The site on this LSM domain-containing protein from Euryarchaeota poses a mixed chemical problem. A hydrophobic strand, with backbone groups free for hydrogen bonding, lies beside a helix bearing aromatic side chains, and charged residues surround both. An antibody Fv must cover the nonpolar surface while accommodating those charges. All structures and outcomes here are model predictions, untested by experiment.

Target: MPAKRKYWDEFERNLGKLVEVHTFDGKVYRGFLSSYEEKHGNIYLERVKEKREIDGEERFEVVEGVGIAFRGHNVTRIIFLER

Starting design: VH: QVQLQESGPGLVKPSETLSLTCTVSGGSNRNRSLNVGWIRQPPGKGLEWIGSIDSDGLTHYNPSLKSRVTISVDTSKNQFSLKMNSMTAADTAVYYCARELLEFDFDPDGRFEYFFDYWGQGTLVTVSS VL: QSALTQPPSVSGAPGQRVAISCTGSSANIGGGFAVHWYQQLPRTAPKLLIYGDGERPSGVPDRFSGSQSGTSASLVITGLQPEDEADYFCQSHDEDGNYKVFGTGTKVTVL

A model of the two together, with the target as the first chain:
């Protein structure tokens, strides 16, 4: 279900800024919000890192490629880190 | 990592104006993480939200304090200011600044959540007659 | 708006389970807005412990969990350890974030 229209203004204000995306499979990503699509709730990130556990500590590791498109129905939450 | 540090006088006379500064450093060089809240804690007591300021300079204040409080930002210095007029002994407290995060939850209908992830160490302000 | 209500203190022996309640109103928790939790160790600043729908920031052990229903929320600590002795505060807000409100605080004592 797409988010209410009033909420997309906040996404617009955060274009180009660092966000953290959580997905239904429990994965966590950080990247820069490059675009979004209101109709389907799709979210597009660049310079993406994925949270991994390495040596008992959590770290964000680079995901190869130009970016990741997240289908709206696979995303549980977004945190606007503004960095 | 993002770091916040409060600075200002530790002693204020009754009826005078408190002026505190919060300096934000560290973190990414992408530019501003500008959502900051001010929270205070009287010695031995709980936390009271004073107000917050967003990246556009829009402020929100605790209604009980709003008439006496001004929060502002100097984005060129990553500095946030708190001014509180007409101080009394009841205003004696540790004053914190904290980064306010915004989270959007998609389920069930989409909503925003507001919480404070990084806090400064706090500065004690004593109001003494 | 009144502070969220918490018990002043709770206690338990090492290894036990303690629960801290947080009660608000329809303006905040009862409206479906999340309850966030902070741990304040003696003479230190508060630290984010739980946010959103029970999420734990990095470094917070899974023996801390949060839940909410109706106008109330609960923080549960299982396997209580001596370092858990601290003050705990809940926090919520209204729909648009125009007002944030903290709980009255709960001191956890480890016996």
């Amino acid at each position: 279900m797409p988010a209410k229209r009033k909420y997309w203004d906040e996404f617009e204000r955060n274009l180009g800024k660092l966000v953290e995306v959580h997905t239904f499979d429990g994965k966590v990503y950080r990247g820069f919000l490059s675009s979004y699509e209101e109709k389907h709730g799709n979210i597009y990130l660049e310079r993406v890192k994925e949270k991994r556990e390495i040596d008992g500590e959590e770290r964000f590791e680079v995901v190869e490629g130009v970016g990741i498109a997240f289908r709206g129905h696979n995303v549980t939450r977004i945190i606007f880190l503004e960095r | 990592q993002v770091q916040l540090q409060e600075s200002g006088p530790g002693l204020v006379k009754p009826s005078e104006t408190l002026s505190l500064t919060c300096t934000v450093s560290g973190g990414s060089n992408r530019n501003r993480s500008l959502n900051v809240g001010w929270i205070r804690q009287p010695p031995g007591k709980g936390l009271e939200w004073i107000g917050s300021i967003d990246s556009d300079g829009l402020t929100h204040y605790n209604p009980s304090l709003k008439s006496r409080v001004t929060i502002s930002v100097d984005t060129s210095k990553n500095q946030f200011s708190l001014k509180m007029n007409s101080m009394t002994a009841a205003d004696t407290a540790v004053y914190y600044c904290a980064r306010e995060l915004l989270e959007f939850d998609f389920d069930p209908d989409g909503r925003f959540e507001y919480f404070f992830d990084y806090w400064g160490q706090g500065t004690l302000v004593t109001v003494s007659s | 708006q009144s502070a969220l209500t918490q018990p002043p203190s709770v206690s338990g022996a090492p290894g036990q389970r303690v629960a801290i309640s947080c009660t608000g109103s329809s303006a905040n928790i009862g409206g479906g807005f999340a309850v966030h939790w902070y741990q304040q160790l003696p003479r230190t600043a508060p630290k984010l412990l739980i946010y959103g729908d029970g999420e734990r920031p990095s470094g917070v052990p899974d023996r801390f969990s949060g839940s909410q229903s109706g106008t109330s929320a609960s923080l549960v600590i299982t396997g209580l350890q001596p370092e858990d002795e601290a003050d705990y505060f809940c926090q919520s807000h209204d729909e648009d974030g125009n007002y944030k409100v903290f709980g009255t605080g709960t001191k956890v004592t480890v016996l």

Numbering is sequential along each chain. Binder residues are marked heavy or light, and unmarked residues are the target's. At the start, the heavy CDR-H3 loop runs along the strand, with heavy L102, F104 and F106 making backbone hydrogen bonds to F80, I78 and T76.

Trial 1 makes heavy S33W, replacing a CDR-H1 serine that rests against E82. Next to the working design, the variant is predicted to bind far worse. No reliable pose emerges, and the indole may be too bulky beside the target's C-terminal tail.

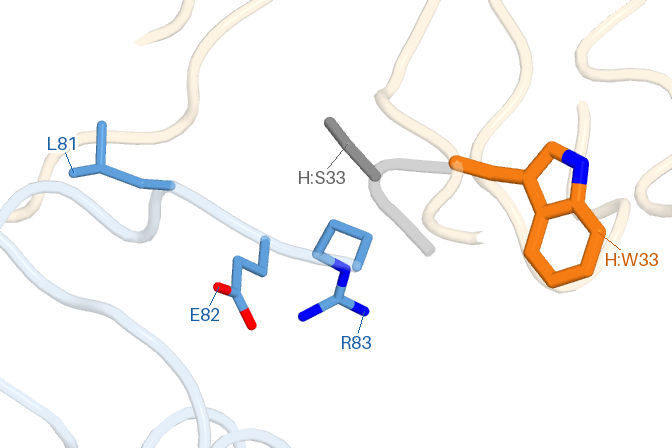
Heavy S33W near L81, E82 and R83, with the old side chain gray, the new one orange and target residues blue. Dashes in these pictures mark polar contacts in a single prediction; the discussion ignores those that don't recur across predictions.

Trial 2 combines heavy S55L, D109E and R111K with light Y51R. Heavy S55 has no lasting contact, heavy D109 meets K4, heavy R111 grazes Y7, and light Y51 lies against I79. Benchmarked against the working design, the variant ranks far lower for predicted binding. Its placement is uncertain, and no single mutation can be blamed.

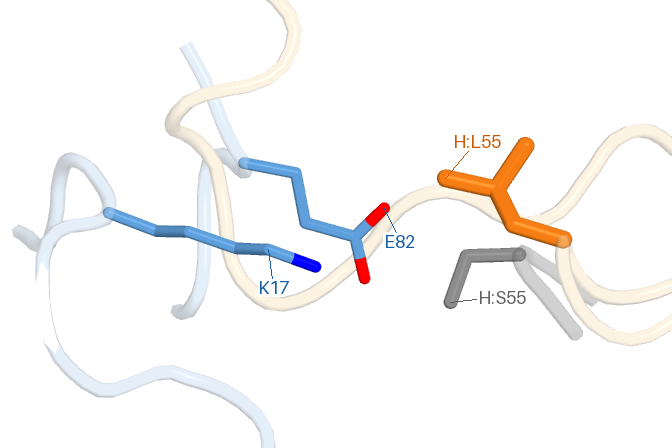
Heavy S55L, overlaid on the earlier pose, with K17 and E82.

Trial 3, heavy F112K, changes a ring that sits against Y7 and E10 on the helix. In this model, it appears to leave the binder far worse at binding. The complex is unresolved, but lysine probably suits the aromatic Y7 poorly and brings positive charge to a helix already rich in it.

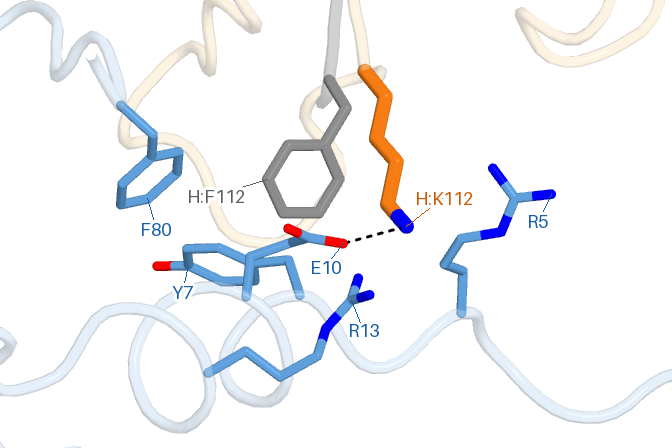
Heavy F112K with R5, Y7, E10, R13 and F80.

Trial 4 makes heavy R99N at the base of CDR-H3, where the arginine only brushes L81. The variant is predicted to bind worse than the working design, and it has no dependable pose. So slight a contact hardly explains this; the arginine may support the loop itself.

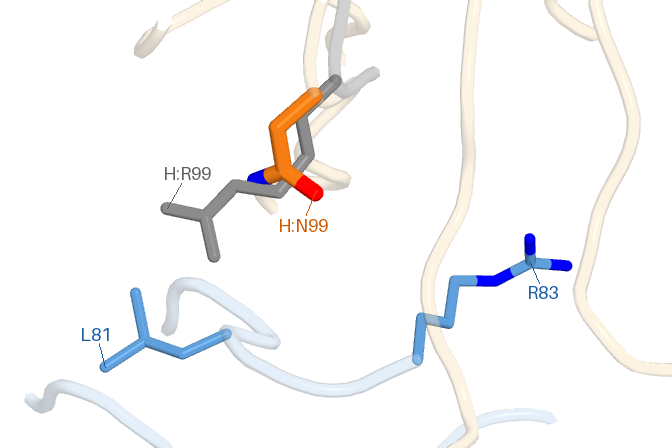
Heavy R99N with L81 and R83.

Trial 5 combines heavy N31Y, S33F, L102F and F104H. Heavy N31 has no steady partner, heavy S33 meets E82, heavy L102 touches E10 and F80, and heavy F104 contacts A3, Y7 and F11. The variant ranks far lower for predicted binding and cannot be placed with confidence. Crowding by the added rings or a more polar heavy 104 could each contribute.

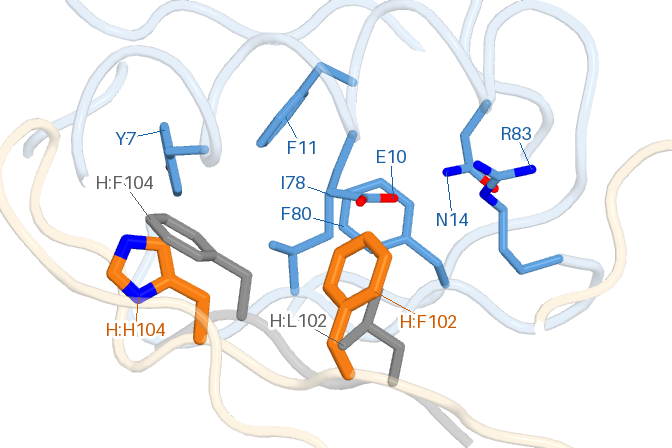
Heavy F104H and L102F with Y7, E10, F11, I78 and F80.

Trial 6, heavy F115Y, adds a hydroxyl to a ring with no regular target contact. In this model, it appears to improve binding, and it enters the working design. The tyrosine grazes I79 and heavy S55 gains a hydrogen bond to the R83 backbone, while heavy L101 loses L81 and light Y51 loses I79. These contacts do not clearly explain the gain.

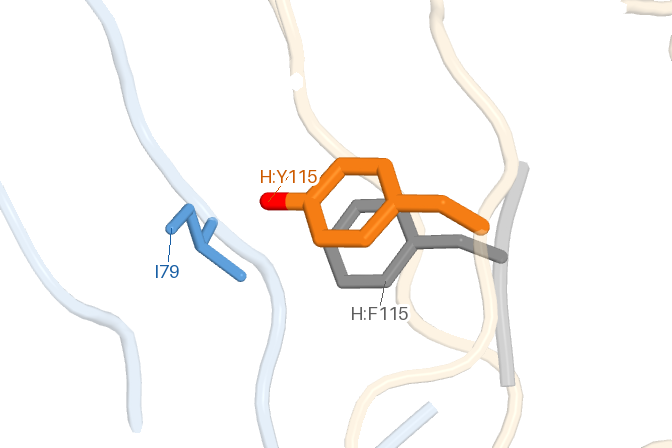
Heavy F115Y beside I79.

Trial 7 combines heavy E103L, F104I, D109G and F112M. Heavy E103 lies across I79 and forms a salt bridge with R77, heavy F104 contacts Y7 and F11, heavy D109 skims K4 and Y7, and heavy F112 meets Y7 and E10. Next to the working design, the variant is predicted to bind better, and all four mutations are kept.

The pose shifts. Heavy L103 covers R77 and I79 without the salt bridge, and heavy I104 nestles among Y7, I78 and F80, keeping its backbone bond. The heavy G109 backbone bonds to R5, heavy M112 lies against K6 and Y7, and heavy F106 now reaches Y7. Flexible or branched aliphatic side chains may fit this surface more closely, though the credit belongs to the set.

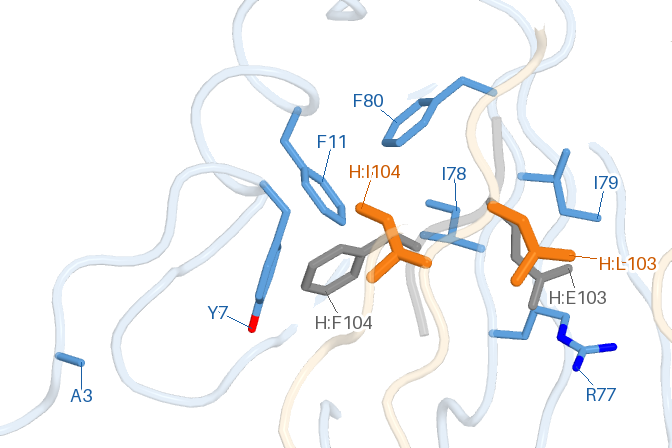
Heavy F104I and E103L with Y7, F11, R77, I78, I79 and F80.

Trial 8 combines heavy L101F, L102E and D105S with light E55K. Heavy L101 grazes F80, heavy L102 contacts E10 and F80, and heavy D105 pairs with R77. Light E55 touches H22 and pairs with K51, close to the like-charged E20. The variant ranks far lower for predicted binding, with no trustworthy pose. Removing salt bridges and putting an acid beside E10 are both plausible causes.

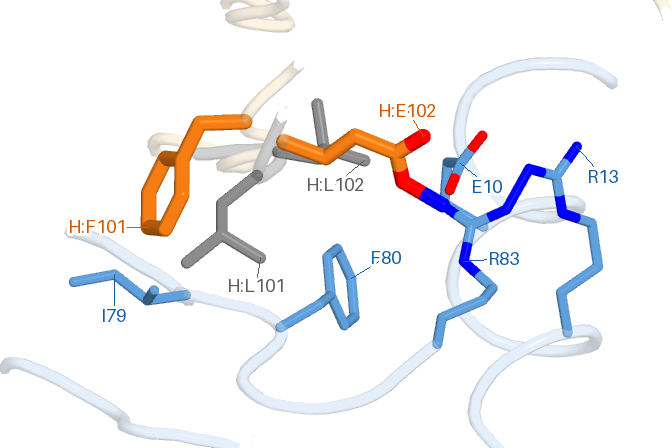
Heavy L102E and L101F with E10, R13, I79, F80 and R83.

Trial 9 combines heavy S28M, I104Y and G109E with light R56K. Heavy S28 brushes R83, heavy I104 sits among Y7, I78 and F80, heavy G109 bonds to R5, and light R56 pairs with E58. In this model, the set appears to weaken binding greatly. The pose is undetermined; tyrosine may fit poorly between helix and strand, but it is not tested alone.

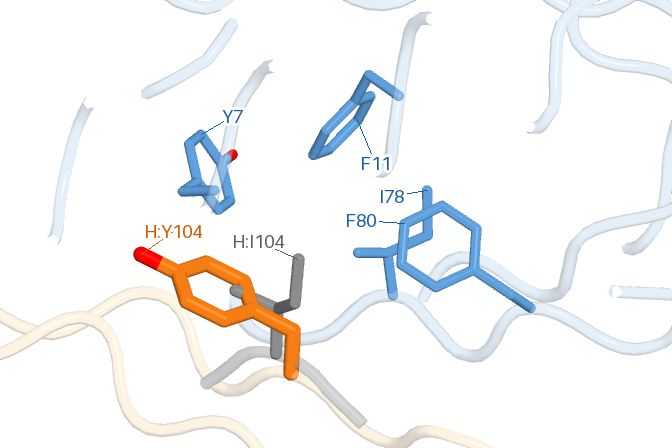
Heavy I104Y with Y7, F11, I78 and F80.

Trial 10 makes heavy L58R, at a CDR-H2 position without a stable contact. The variant is predicted to bind about as well as the working design and is not kept. The arginine approaches the like-charged R13 while heavy D54 gains a salt bridge to it, so the effects may cancel. Light Y51 also loses contacts with E20 and R30.

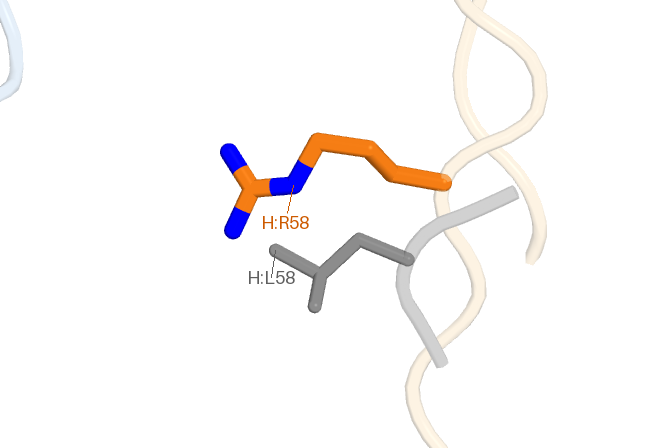
Heavy L58R, with no target residue near enough to draw.

Trial 11 combines heavy S33Y, L102Q, I104Y and D107N. Heavy S33 skims K17 and R83, heavy L102 and I104 flank F80, and heavy D107 grazes T76. Against the working design, the variant ranks far lower for predicted binding and yields no settled pose. Another ring at heavy 33 and added polarity over the strand are the likely suspects.

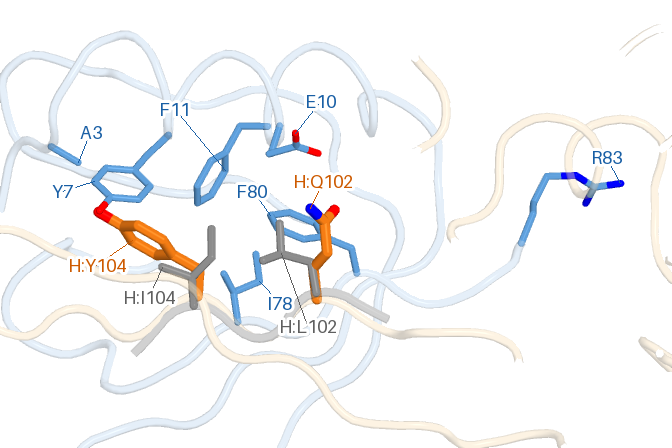
Heavy I104Y and L102Q with Y7, E10, F11, I78 and F80.

Trial 12, heavy S28N, changes a serine in glancing contact with R83. In this model, binding appears no better or worse, and the serine stays. The asparagine finds no steady partner, as expected at the rim, and heavy R32 comes near the like-charged K17.

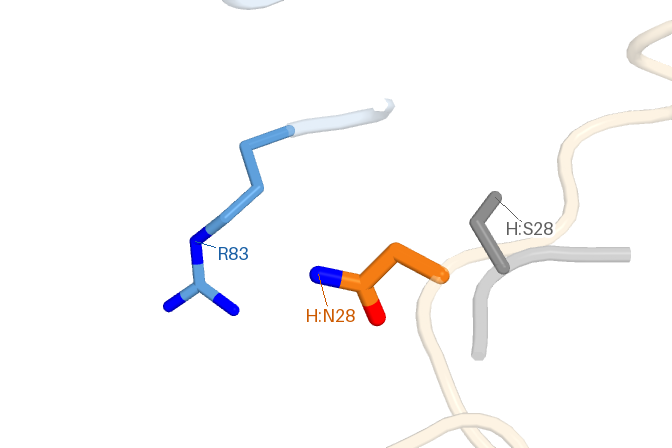
Heavy S28N with R83.

Trial 13 makes heavy L101H, where the leucine only just reaches F80. Next to the working design, the variant is predicted to bind worse. The histidine bonds to the F80 backbone and rests on L81, while light Y51 loses its packing on E20. The new bond may not repay the cost of burying a polar ring.

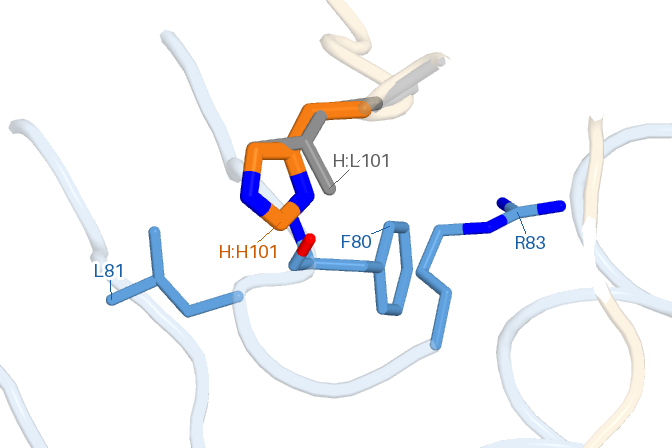
Heavy L101H with F80, L81 and R83.

Trial 14 combines heavy S33T, I104V and G110E with light E55I. Heavy S33 skims K17 and R83, heavy I104 contacts Y7, I78 and F80, heavy G110 brushes Y7, and light E55 meets H22 and K51. The variant ranks far lower for predicted binding, and its pose is unreliable. Reduced packing, a stiffer loop or the lost salt bridge might be responsible.

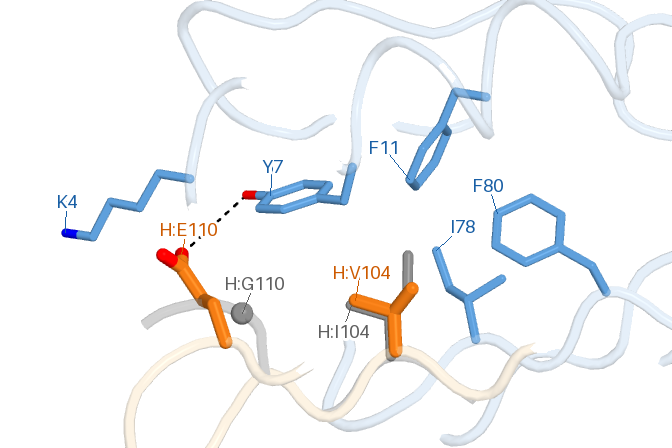
Heavy I104V and G110E with K4, Y7, F11, I78 and F80.

Trial 15, heavy L102R, replaces the leucine lying against E10 and F80. In this model, it appears to leave binding far weaker. The arginine keeps the backbone bond and forms a salt bridge with E10, but it gives up packing on F80 and approaches R13. Nonpolar cover for F80 seems worth more than the ion pair.

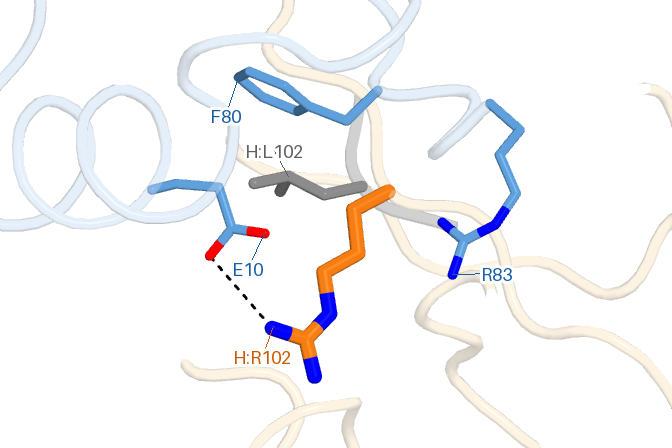
Heavy L102R with E10, F80 and R83.

Trial 16 makes heavy N35A, shortening a side chain that grazes R83. The variant is predicted to bind far better and becomes the working design. The pose shifts, and R83 settles against heavy A35 and D54 and makes a backbone hydrogen bond with heavy S33. Heavy S55 bonds to K17, while heavy Y115 leaves I79 and light Y51 leaves E20. The smaller side chain probably makes room for the target's terminal arginine.

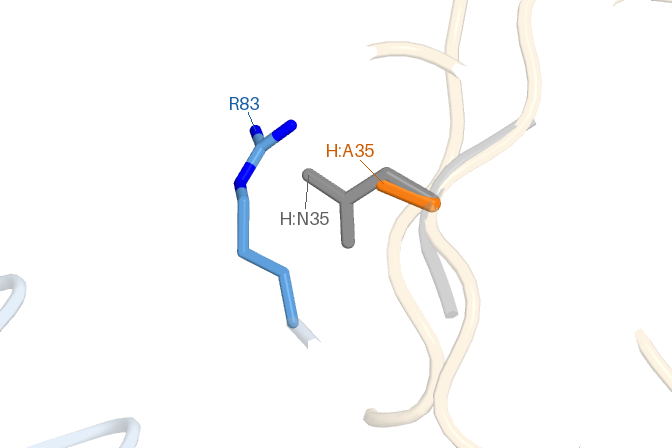
Heavy N35A with R83, the old binder overlaid on the new pose.

Trial 17, heavy S33E, changes a serine that now touches K17 and E82 and bonds to the R83 backbone. The variant ranks about level with the working design for predicted binding and is not adopted. The glutamate keeps the backbone bond and pairs with K17, but light D96 loses its salt bridge with K6, which may offset the gain.

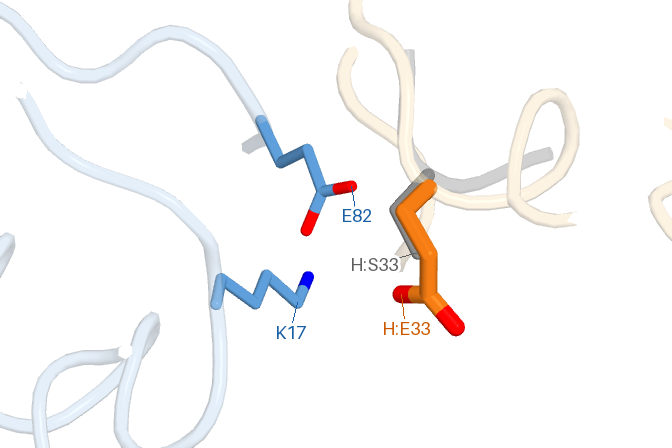
Heavy S33E with K17 and E82.

The best design carries heavy N35A, E103L, F104I, D109G, F112M and F115Y. It is predicted to bind far better than the start, with a confidently modelled interface.

Final design: VH: QVQLQESGPGLVKPSETLSLTCTVSGGSNRNRSLAVGWIRQPPGKGLEWIGSIDSDGLTHYNPSLKSRVTISVDTSKNQFSLKMNSMTAADTAVYYCARELLLIDFDPGGRMEYYFDYWGQGTLVTVSS VL: QSALTQPPSVSGAPGQRVAISCTGSSANIGGGFAVHWYQQLPRTAPKLLIYGDGERPSGVPDRFSGSQSGTSASLVITGLQPEDEADYFCQSHDEDGNYKVFGTGTKVTVL

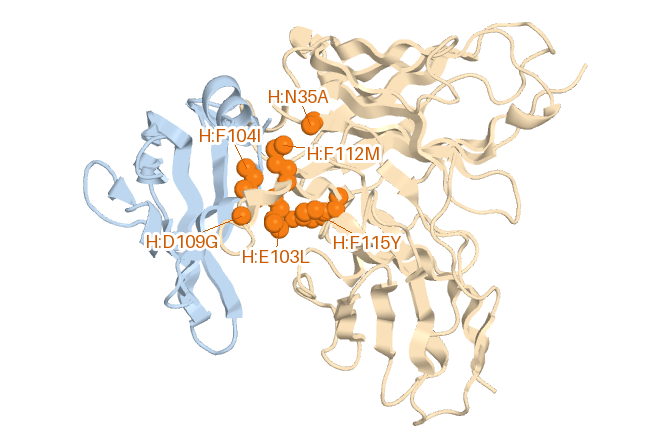
The final complex, with the target pale blue, the binder pale orange and side chains that differ from the start as orange spheres.

The predictions favor a CDR-H3 whose backbone pairs with T76, I78 and F80 and whose side chains give nonpolar cover to the strand and helix. Leucines at heavy 101 to 103, heavy I104, F106 and M112 serve this role, although heavy 103, 104 and 112 improve only as part of a set. They also favor a small residue at heavy 35, letting R83 pack in and form a salt bridge with heavy E100. Acids belong around the edge, where heavy D105 and light D53 and E55 meet R77, heavy D56 meets K17, and light D96 meets K6.

The models argue against a bulky ring at heavy 33, histidine at heavy 101, positive charge at heavy 102 or 112, and replacing heavy R99 with asparagine. A new salt bridge or hydrogen bond is not enough by itself, least of all when it costs hydrophobic packing on the strand.